Shaping a minibinder against a bacterial acyl-CoA thioesterase

The target was bacterial acyl-CoA thioesterase-1, with this sequence: MAWLSRQGRYERRRVLVHLALGLAGFASASAAAPAAAPAQPLIWAFGDSLAAGYGLPPAQGFTAQLQTALRRQGIAATVANGGVAGDTAAQGRARLRWGLRGLKRTPDLVIVELGANDMLRGLPVAQARANLDQILTELQRRRIPVLLAGMRSAPNLGPDYARAFDGMYPTLARTHRVPLYPFFLDGVAGQRSLIQRDGLHPNAQGVSIVVGRILPSVRQALS

The starting design was a 64-residue minibinder: MKSLKELIEIFDKAWETDDKELLKKLKEDFEEYWKKMLENSDLKFTDKEQQFQFAKILFVLSFE

Modelled complex:
């Protein structure tokens, strides 16, 4: 009785307090308790013109704005720019290992943002998927966490192409067990006030919207 | 039928002026041009830049 009542009373008191606080405070939402985020995470935005900040001063691009947004939320992150304007998935794959060697250290997260230029060039979806698959495989072999940032096809490329291209990202995310941010340009695509004169690339305000929308996914992928 | 160069020029003007009625019409015109390209091998892109501009405009117009 003494042994059981002491350990059992402590355990039951902890359970009751936890259940009461958990129900009121959504204690299960504090998923950060199971894993601590890195103190100063290095994030590598590996992608095309959207990652590169095409047409913008460096301080207004995706990587700079994401870094600022994370730091305002108390995450002392560095976001390294791994964007190359115009890159296809094949071109990204070809430079992955060299790009990793150029970083000061192994990144704590890689945001993979590729495939839009494959679609815009009308390249086979199977080709884009195969190259993205190899990028994800290499990052997993290195035990580097990934957030996959998806894109959507132009619907006028035909329903079969659109279905294959749009479906590529969730399929890769499931296969590699990586988180997916489904549409990088969500909230920006088609919004003229958020797009540069080329009709495609976000302006500085558009990048702010992209960052605000991806930020929960980035924080989740860090935890 | 207008040439692809002419369609691209009309798109650039409609986009710059935010002419929503013309943009909706252009959506149909670019879709028709694409369909005819699939049916006629003589309607090819002149270079990779023209192909990129065409796909970009299709993507942008998809939100109209």
């Amino acid at each position: 009785m003494a042994w059981l009542s002491r350990q059992g009373r402590y355990e039951r008191r902890r359970v009751l307090v936890h259940l009461a606080l958990g129900l009121a405070g959504f204690a299960s939402a504090s998923a950060a308790a199971p894993a601590a985020a890195p103190a100063q995470p290095l994030i590598w935005a590996f992608g095309d013109s959207l990652a590169a900040g095409y047409g913008l001063p460096p301080a207004q691009g995706f990587t700079a704005q994401l870094q600022t947004a994370l730091r305002r939320q108390g995450i002392a992150a560095t976001v390294a720019n791994g964007g190359v304007a115009g890159d296809t998935a094949a071109q990204g794959r070809a430079r992955l290992r060299w790009g990793l060697r150029g970083l000061k250290r192994t990144p704590d997260l890689v945001i993979v943002e590729l495939g839009a230029n494959d679609m815009l060039r009308g390249l086979p979806v199977a080709q884009a998927r195969a190259n993205l698959d190899q990028i994800l495989t290499e990052l997993q072999r290195r035990r580097i966490p990934v957030l996959l940032a998806g894109m959507r096809s132009a619907p006028n490329l035909g329903p079969d192409y659109a279905r294959a291209f749009d479906g590529m990202y969730p399929t890769l995310a499931r296969t590699h067990r990586v988180p997916l941010y489904p549409f990088f340009l969500d909230g920006v695509a088609g919004q003229r006030s958020l797009i540069q004169r080329d009709g495609l690339h976000p302006n500085a305000q558009g990048v702010s919207i992209v960052v605000g929308r991806i930020l929960p996914s980035v924080r989740q992928a860090l935890s | 039928m207008k040439s692809l160069k002419e369609l691209i020029e009309i798109f650039d003007k409609a986009w710059e002026t935010d002419d929503k009625e013309l943009l909706k019409k252009l959506k149909e015109d670019f879709e028709e041009y694409w369909k005819k390209m699939l049916e006629n091998s003589d309607l090819k892109f002149t270079d990779k830049e023209q192909q990129f501009q065409f796909a970009k405009i299709l993507f942008v117009l998809s939100f109209e």

The site combined nonpolar target residues, including Leu120, Phe183, Leu185 and Leu200, with polar ones such as Asn156, Arg192 and Arg197. The binder met it mainly through its third helix, along with Trp15 on its first helix and Asp18 in the following loop.

All structures and binding outcomes here were computed, and none was measured. Each variant was compared with the template, the best design up to that point. Mutations always refer to the binder.

The variant p.Lys56Met was a poorer predicted binder. On the third helix, Lys56 had hydrogen-bonded to the backbone of target Asp198 and rested against Leu200, whereas the variant could not be placed reliably. Methionine is similarly long but cannot donate that bond, which suggested that the lysine's charged tip mattered.

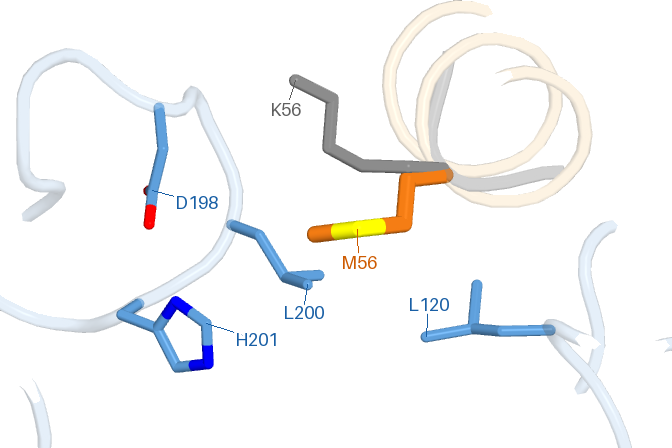
p.Lys56Met is overlaid on the template's pose near Leu120, Asp198, Leu200 and His201, with the old side chain gray, the new one orange and target residues blue. Each close-up shows one of several predicted models, with close polar atoms joined by dashes; the text goes by what most predictions agree on, which may be fewer bonds.

With p.Glu16Asp, predicted affinity was essentially unchanged. Both acids, on the first helix, only grazed target Arg192, so shortening the side chain had little to disturb. The starting design remained the template.

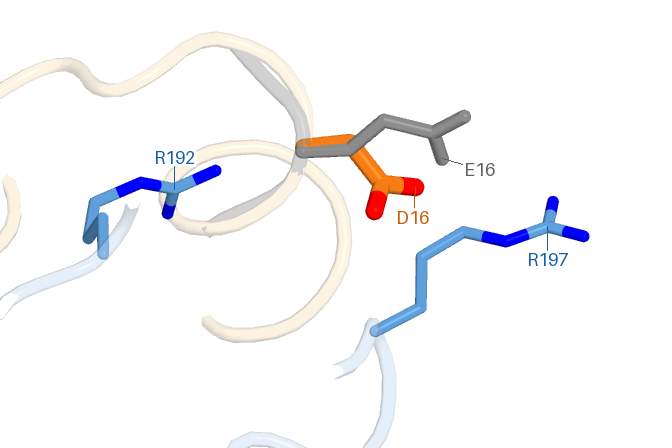
p.Glu16Asp is shown with target Arg192 and Arg197.

Combining p.Glu16Asp with p.Glu31Lys also gave a comparable predicted binder, and neither was kept. Asp16 made no lasting contact. On the second helix, Lys31 lay against target Asn156 as the glutamate had, so this contact seemed indifferent to charge.

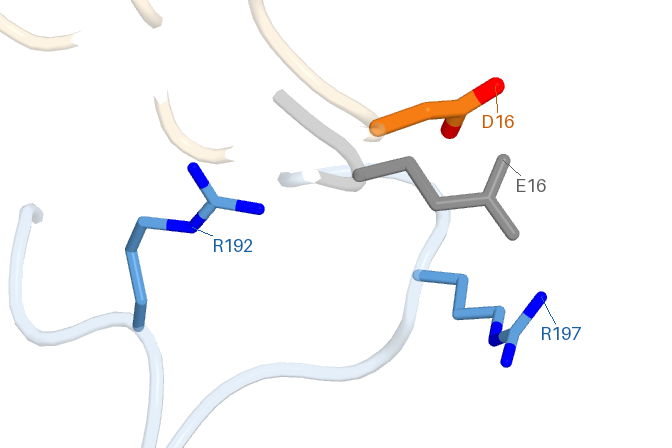
p.Glu16Asp, from the double variant, appears beside target Arg192 and Arg197.

For p.Asp18Ser with p.Glu31Pro, predicted affinity was lower. Asp18 had formed a salt bridge with target Arg192, Glu31 had touched Asn156, and now no dependable pose emerged. Serine lacks the charge and proline can disrupt a helix, so either could have been responsible.

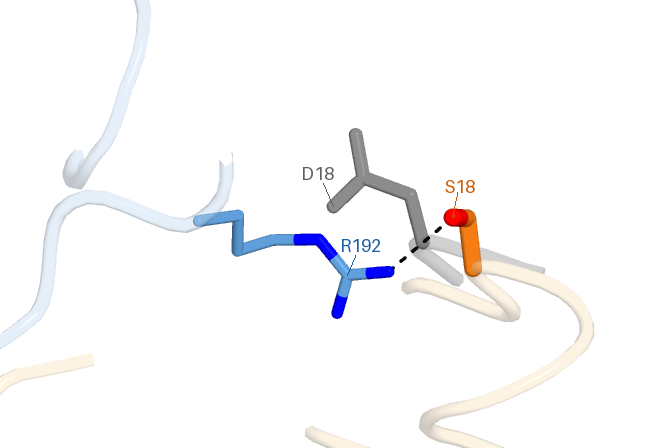
p.Asp18Ser is shown next to target Arg192.

The mutation p.Ala55Asn made a better predicted binder and entered the template. Alanine, on the third helix, had simply leaned on target Leu120. Asparagine kept that contact, reached Leu157 and hydrogen-bonded to the backbone of Met119 and Leu120. Even beside greasy side chains, exposed backbone offers polar partners, and the small amide apparently suited them.

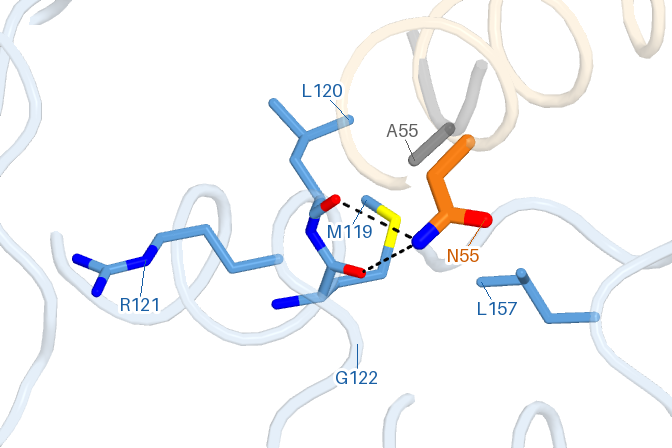
p.Ala55Asn is shown among target Met119, Leu120, Arg121, Gly122 and Leu157.

Together, p.Asp18Asn and p.Leu58Pro lowered predicted affinity. Asn18 still touched target Arg192 but made no salt bridge. Leu58 had covered target Asn156 and Leu157, while proline met Pro155 and Asn156. Some contacts formed elsewhere, but Asn55 lost its bond to Met119 and Glu31 left Asn156. Proline may have strained the third helix, though its effect could not be separated from the lost charge.

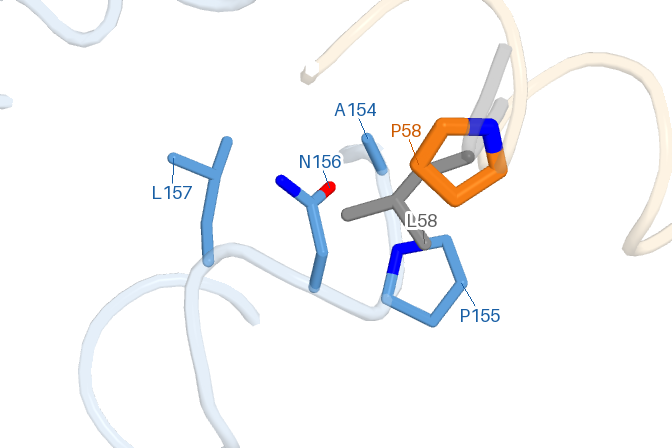
p.Leu58Pro is shown against target Ala154, Pro155, Asn156 and Leu157.

The pair p.Gln51Lys and p.Leu58His gave a far better predicted binder, and both were carried forward. Residue 51 skimmed target Leu120, Arg121 and Gly122 before and after. His58 stayed on Asn156 but gave up Leu157. Asn55 gained a hydrogen bond to Asn156 as Glu31 withdrew from it, and Trp15 moved its backbone bond from target Arg197 to Gln196. A polar ring may suit the surroundings of Asn156, but neither mutation was tested alone.

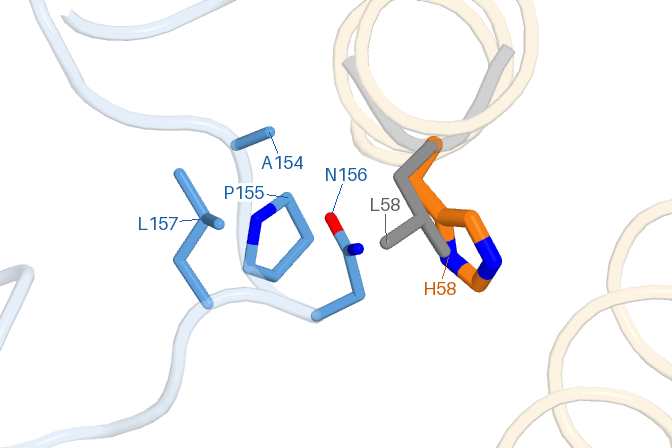
p.Leu58His is shown with target residues Ala154 to Leu157.

Predicted affinity was lower for p.Glu16Gln with p.Asn55Leu. In this template Glu16 formed a salt bridge with target Arg197, which glutamine merely brushed. Leu55 lay on Leu120 and Arg121 but could not reproduce the asparagine's hydrogen bonds, and Trp15 lost several contacts. Added nonpolar packing apparently did not repay the polar losses.

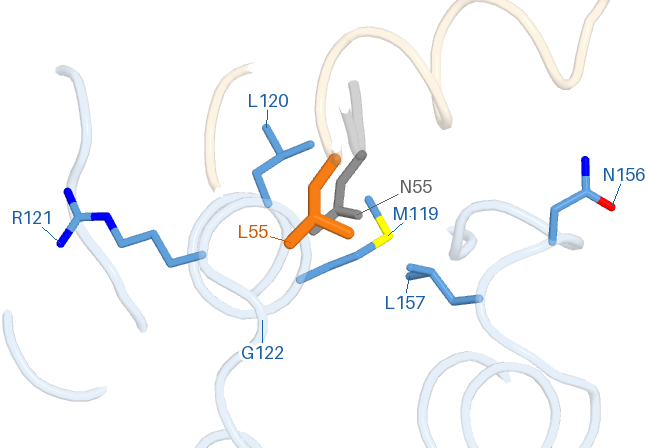
p.Asn55Leu is shown near target Leu120, Arg121, Asn156 and Leu157.

A far poorer predicted binder came from p.Glu16Arg with p.Phe59Ser. Phe59, on the third helix, had filled a hydrophobic patch of target Ala154, Phe183, Leu185, Ala189 and Leu200, and the variant had no convincing pose. Serine would leave that patch largely bare, while Arg16 would bring like charge toward Arg197. Both changes could have hurt.

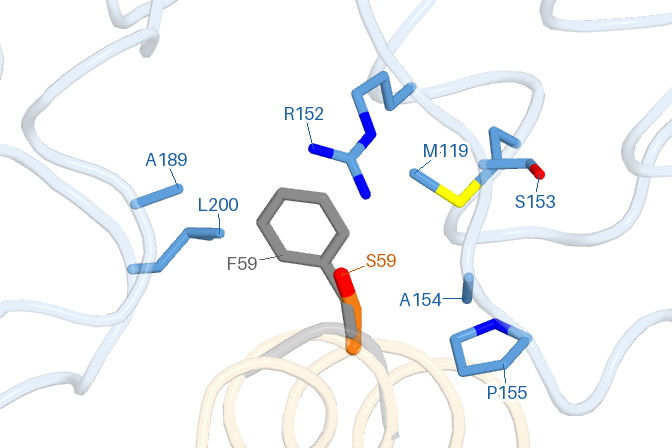
p.Phe59Ser is shown with target residues including Met119, Ala154, Ala189 and Leu200.

With p.Asp18Glu and p.Phe63Leu, predicted affinity was much lower. Asp18 had paired with target Arg192, and Phe63 had lain across Phe183, Ala189 and Gly190. The new complex was too uncertain to interpret, although these seemingly conservative changes did lengthen the acid and remove a flat ring.

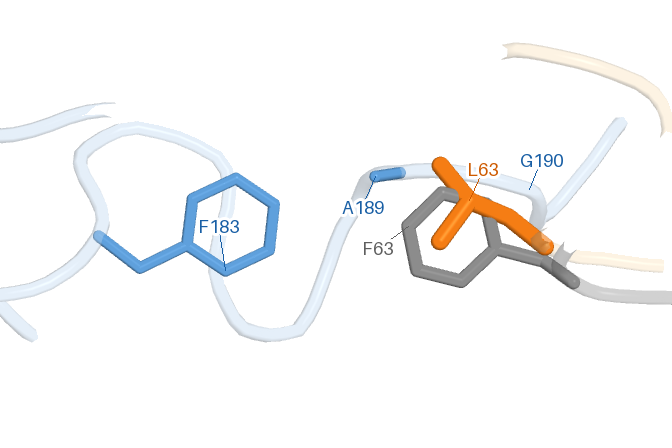
p.Phe63Leu is shown beside target Phe183, Ala189 and Gly190.

The variant carrying p.Phe54Leu and p.Phe63Tyr was also a much poorer predicted binder. Residue 54, on the third helix, lost its faint touch on target Asn156. Tyr63 kept Phe183 and Ala189 but not Gly190, and the Asp18 salt bridge disappeared. The hydroxyl may have fitted badly, or the ring at 54 may have supported the binder itself.

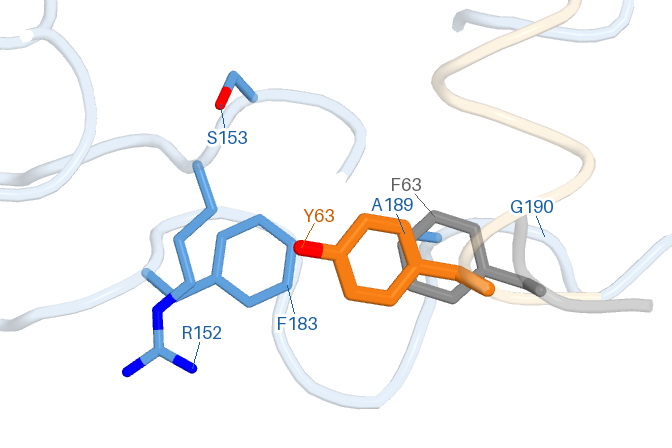
p.Phe63Tyr is shown with target Arg152, Ser153, Phe183, Ala189 and Gly190.

Predicted affinity held level with p.Thr46Glu, which was not retained. This loop position had no stable target contact in either form. Glu16 gained a backbone hydrogen bond to target Arg192 while Asp18 lost its salt bridge there, hinting that the bridge was dispensable.

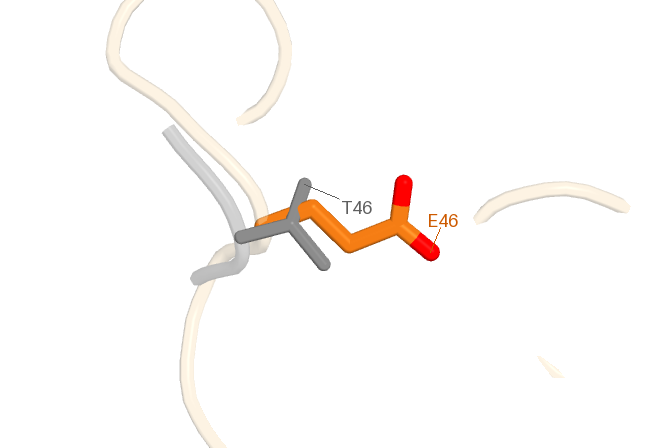
p.Thr46Glu is shown with no target residue close enough to draw.

On its own, p.Glu16Lys made a far poorer predicted binder. It replaced the acidic partner of target Arg197 with a positive charge, and no trustworthy pose remained. Repulsion was the likely reason, consistent with the earlier arginine variant and the tolerance for aspartate.

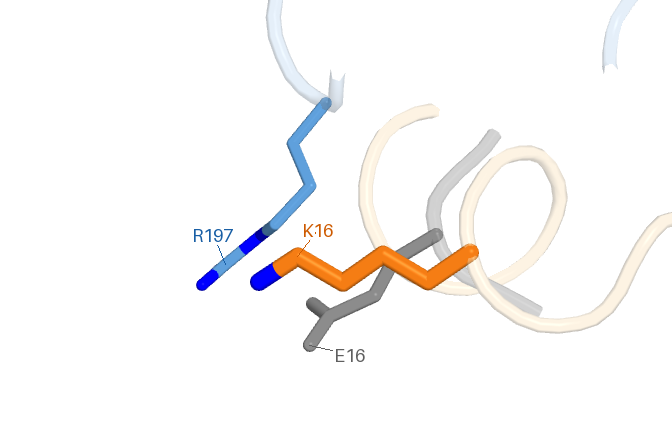
p.Glu16Lys is overlaid on the template's pose beside target Arg197.

For p.Phe54Tyr, predicted affinity was higher, and this variant became the template. Both rings only grazed target Asn156, so the contacts did not explain the gain.

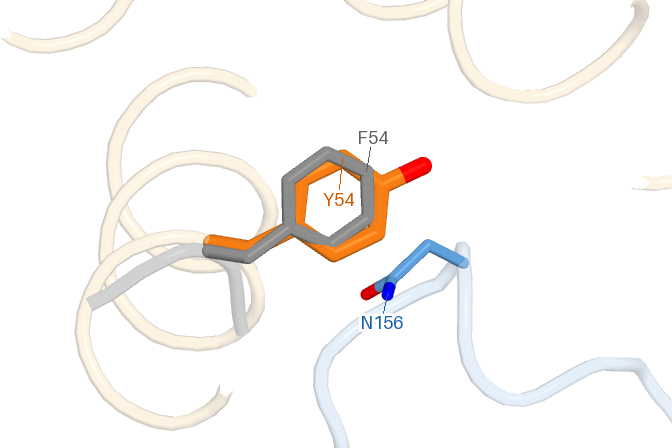
p.Phe54Tyr is shown near target Asn156.

Pairing p.Tyr54Leu with p.Phe63Met sent predicted affinity much lower. Leu54 remained at the fringe of target Asn156, while Met63 kept Phe183 and Ala189 and lost Gly190. Flexible methionine may have been a poor substitute for a rigid ring, but Leu54 had again accompanied the change at 63, leaving the cause unresolved.

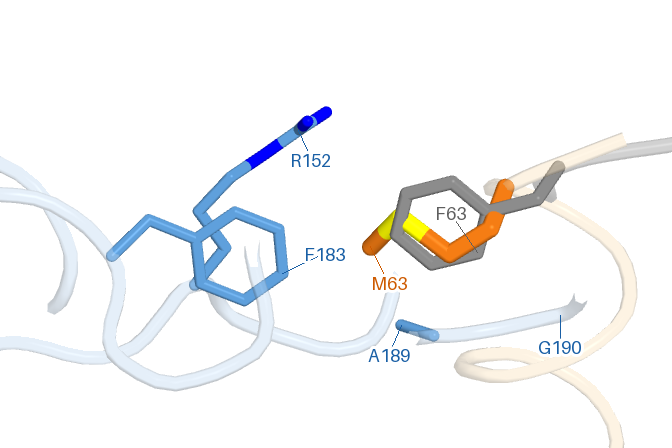
p.Phe63Met is shown with target Arg152, Phe183, Ala189 and Gly190.

The combination of p.Asn55Gly and p.His58Met was a far poorer predicted binder. Glycine lost the hydrogen bonds to target Leu120 and Asn156 and scarcely reached Leu120, while Met58 still lay on Asn156. Lys51 and Phe59 gained contacts, but Trp15 lost several. Removing the amide, together with glycine's tendency to loosen helices, offered a plausible explanation, though methionine may have contributed.

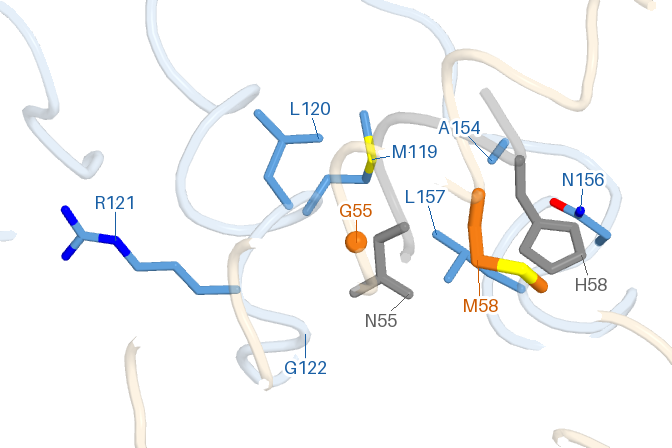
p.Asn55Gly and p.His58Met are shown near target Met119, Leu120, Asn156 and Leu157.

With p.Glu9Lys and p.Glu64Ile, predicted affinity was higher, and both joined the template. Residue 9, on the first helix, stayed clear of the target, and terminal residue 64 just brushed target Gly190 either way. Phe63 lost its contact with Gly190, so that loss alone probably did not account for the earlier setbacks at 63. The binder became less negative, but the contacts left the improvement unexplained.

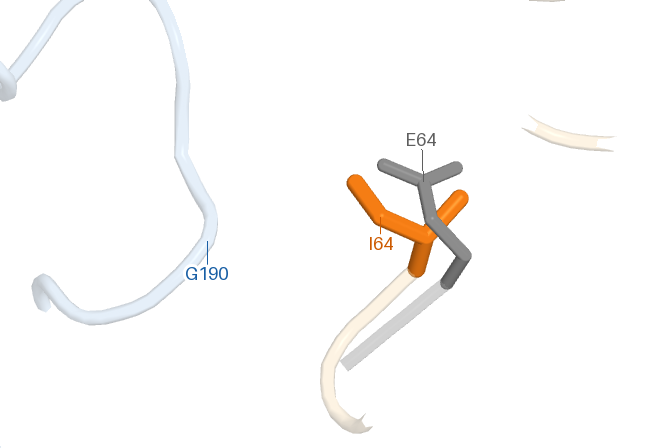
p.Glu64Ile is shown beside target Gly190.

The variant with p.Trp34Leu and p.Ser62Gln was about an equal predicted binder, so the template stood. On the second helix, Leu34 still touched target Asn156 but lacked the tryptophan's hydrogen bond to its backbone. On the third, Gln62 kept Pro155 and added a bond to the backbone of Ser153, while Phe59 reached Met119. The gains and loss may have cancelled.

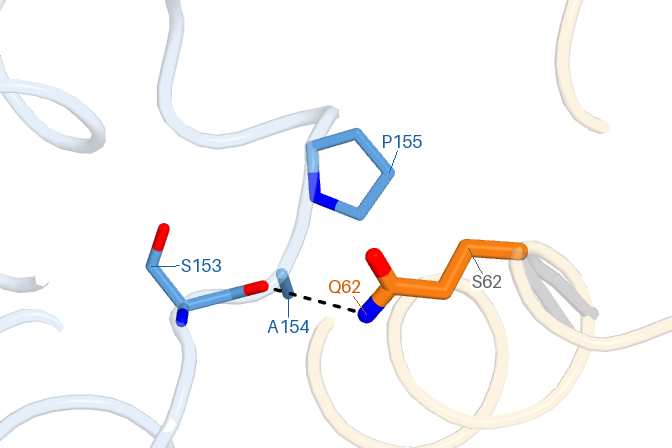
p.Ser62Gln is shown with target Ser153, Ala154 and Pro155.

The best design therefore carried p.Glu9Lys, p.Gln51Lys, p.Phe54Tyr, p.Ala55Asn, p.Leu58His and p.Glu64Ile. It was a far better predicted binder than the start, with a confidently modelled interface and this sequence: MKSLKELIKIFDKAWETDDKELLKKLKEDFEEYWKKMLENSDLKFTDKEQKFQYNKIHFVLSFI

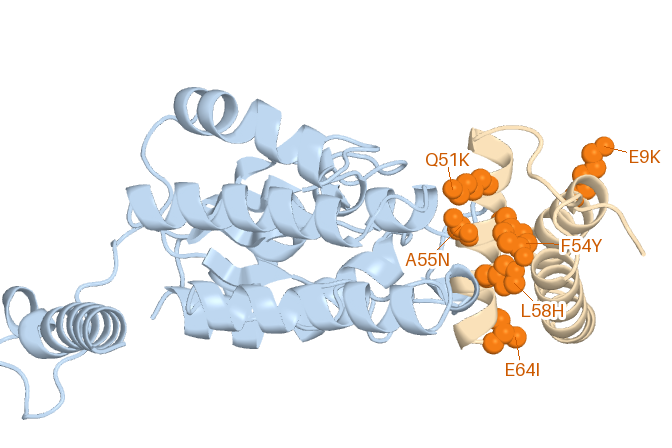
The final complex is shown with the target pale blue, the binder pale orange and side chains that differ from the start as orange spheres.

The predictions favored a hydrophobic core with well-placed polar groups around it. Binder Phe59 and Phe63 covered the target patch around Phe183 and Ala189, and Phe52 lay on Leu120. Trp15, never itself mutated, anchored the stretch from target Gly190 to Gly199. Position 55 favored a small amide bonding to the target's Leu120 backbone and Asn156, and position 56 a lysine reaching the Asp198 backbone. Position 16 favored an acid, and position 54 tyrosine over phenylalanine. His58 and Trp34 flanked target Asn156, although histidine's benefit was seen only alongside Lys51.

The clearest things to avoid were a positive charge at 16 and the loss of the lysine at 56. On evidence from paired mutations, the predictions also disfavored proline or glycine in the contacting helices, leucine at 55, and replacing Asp18 or the phenylalanines at 59 and 63.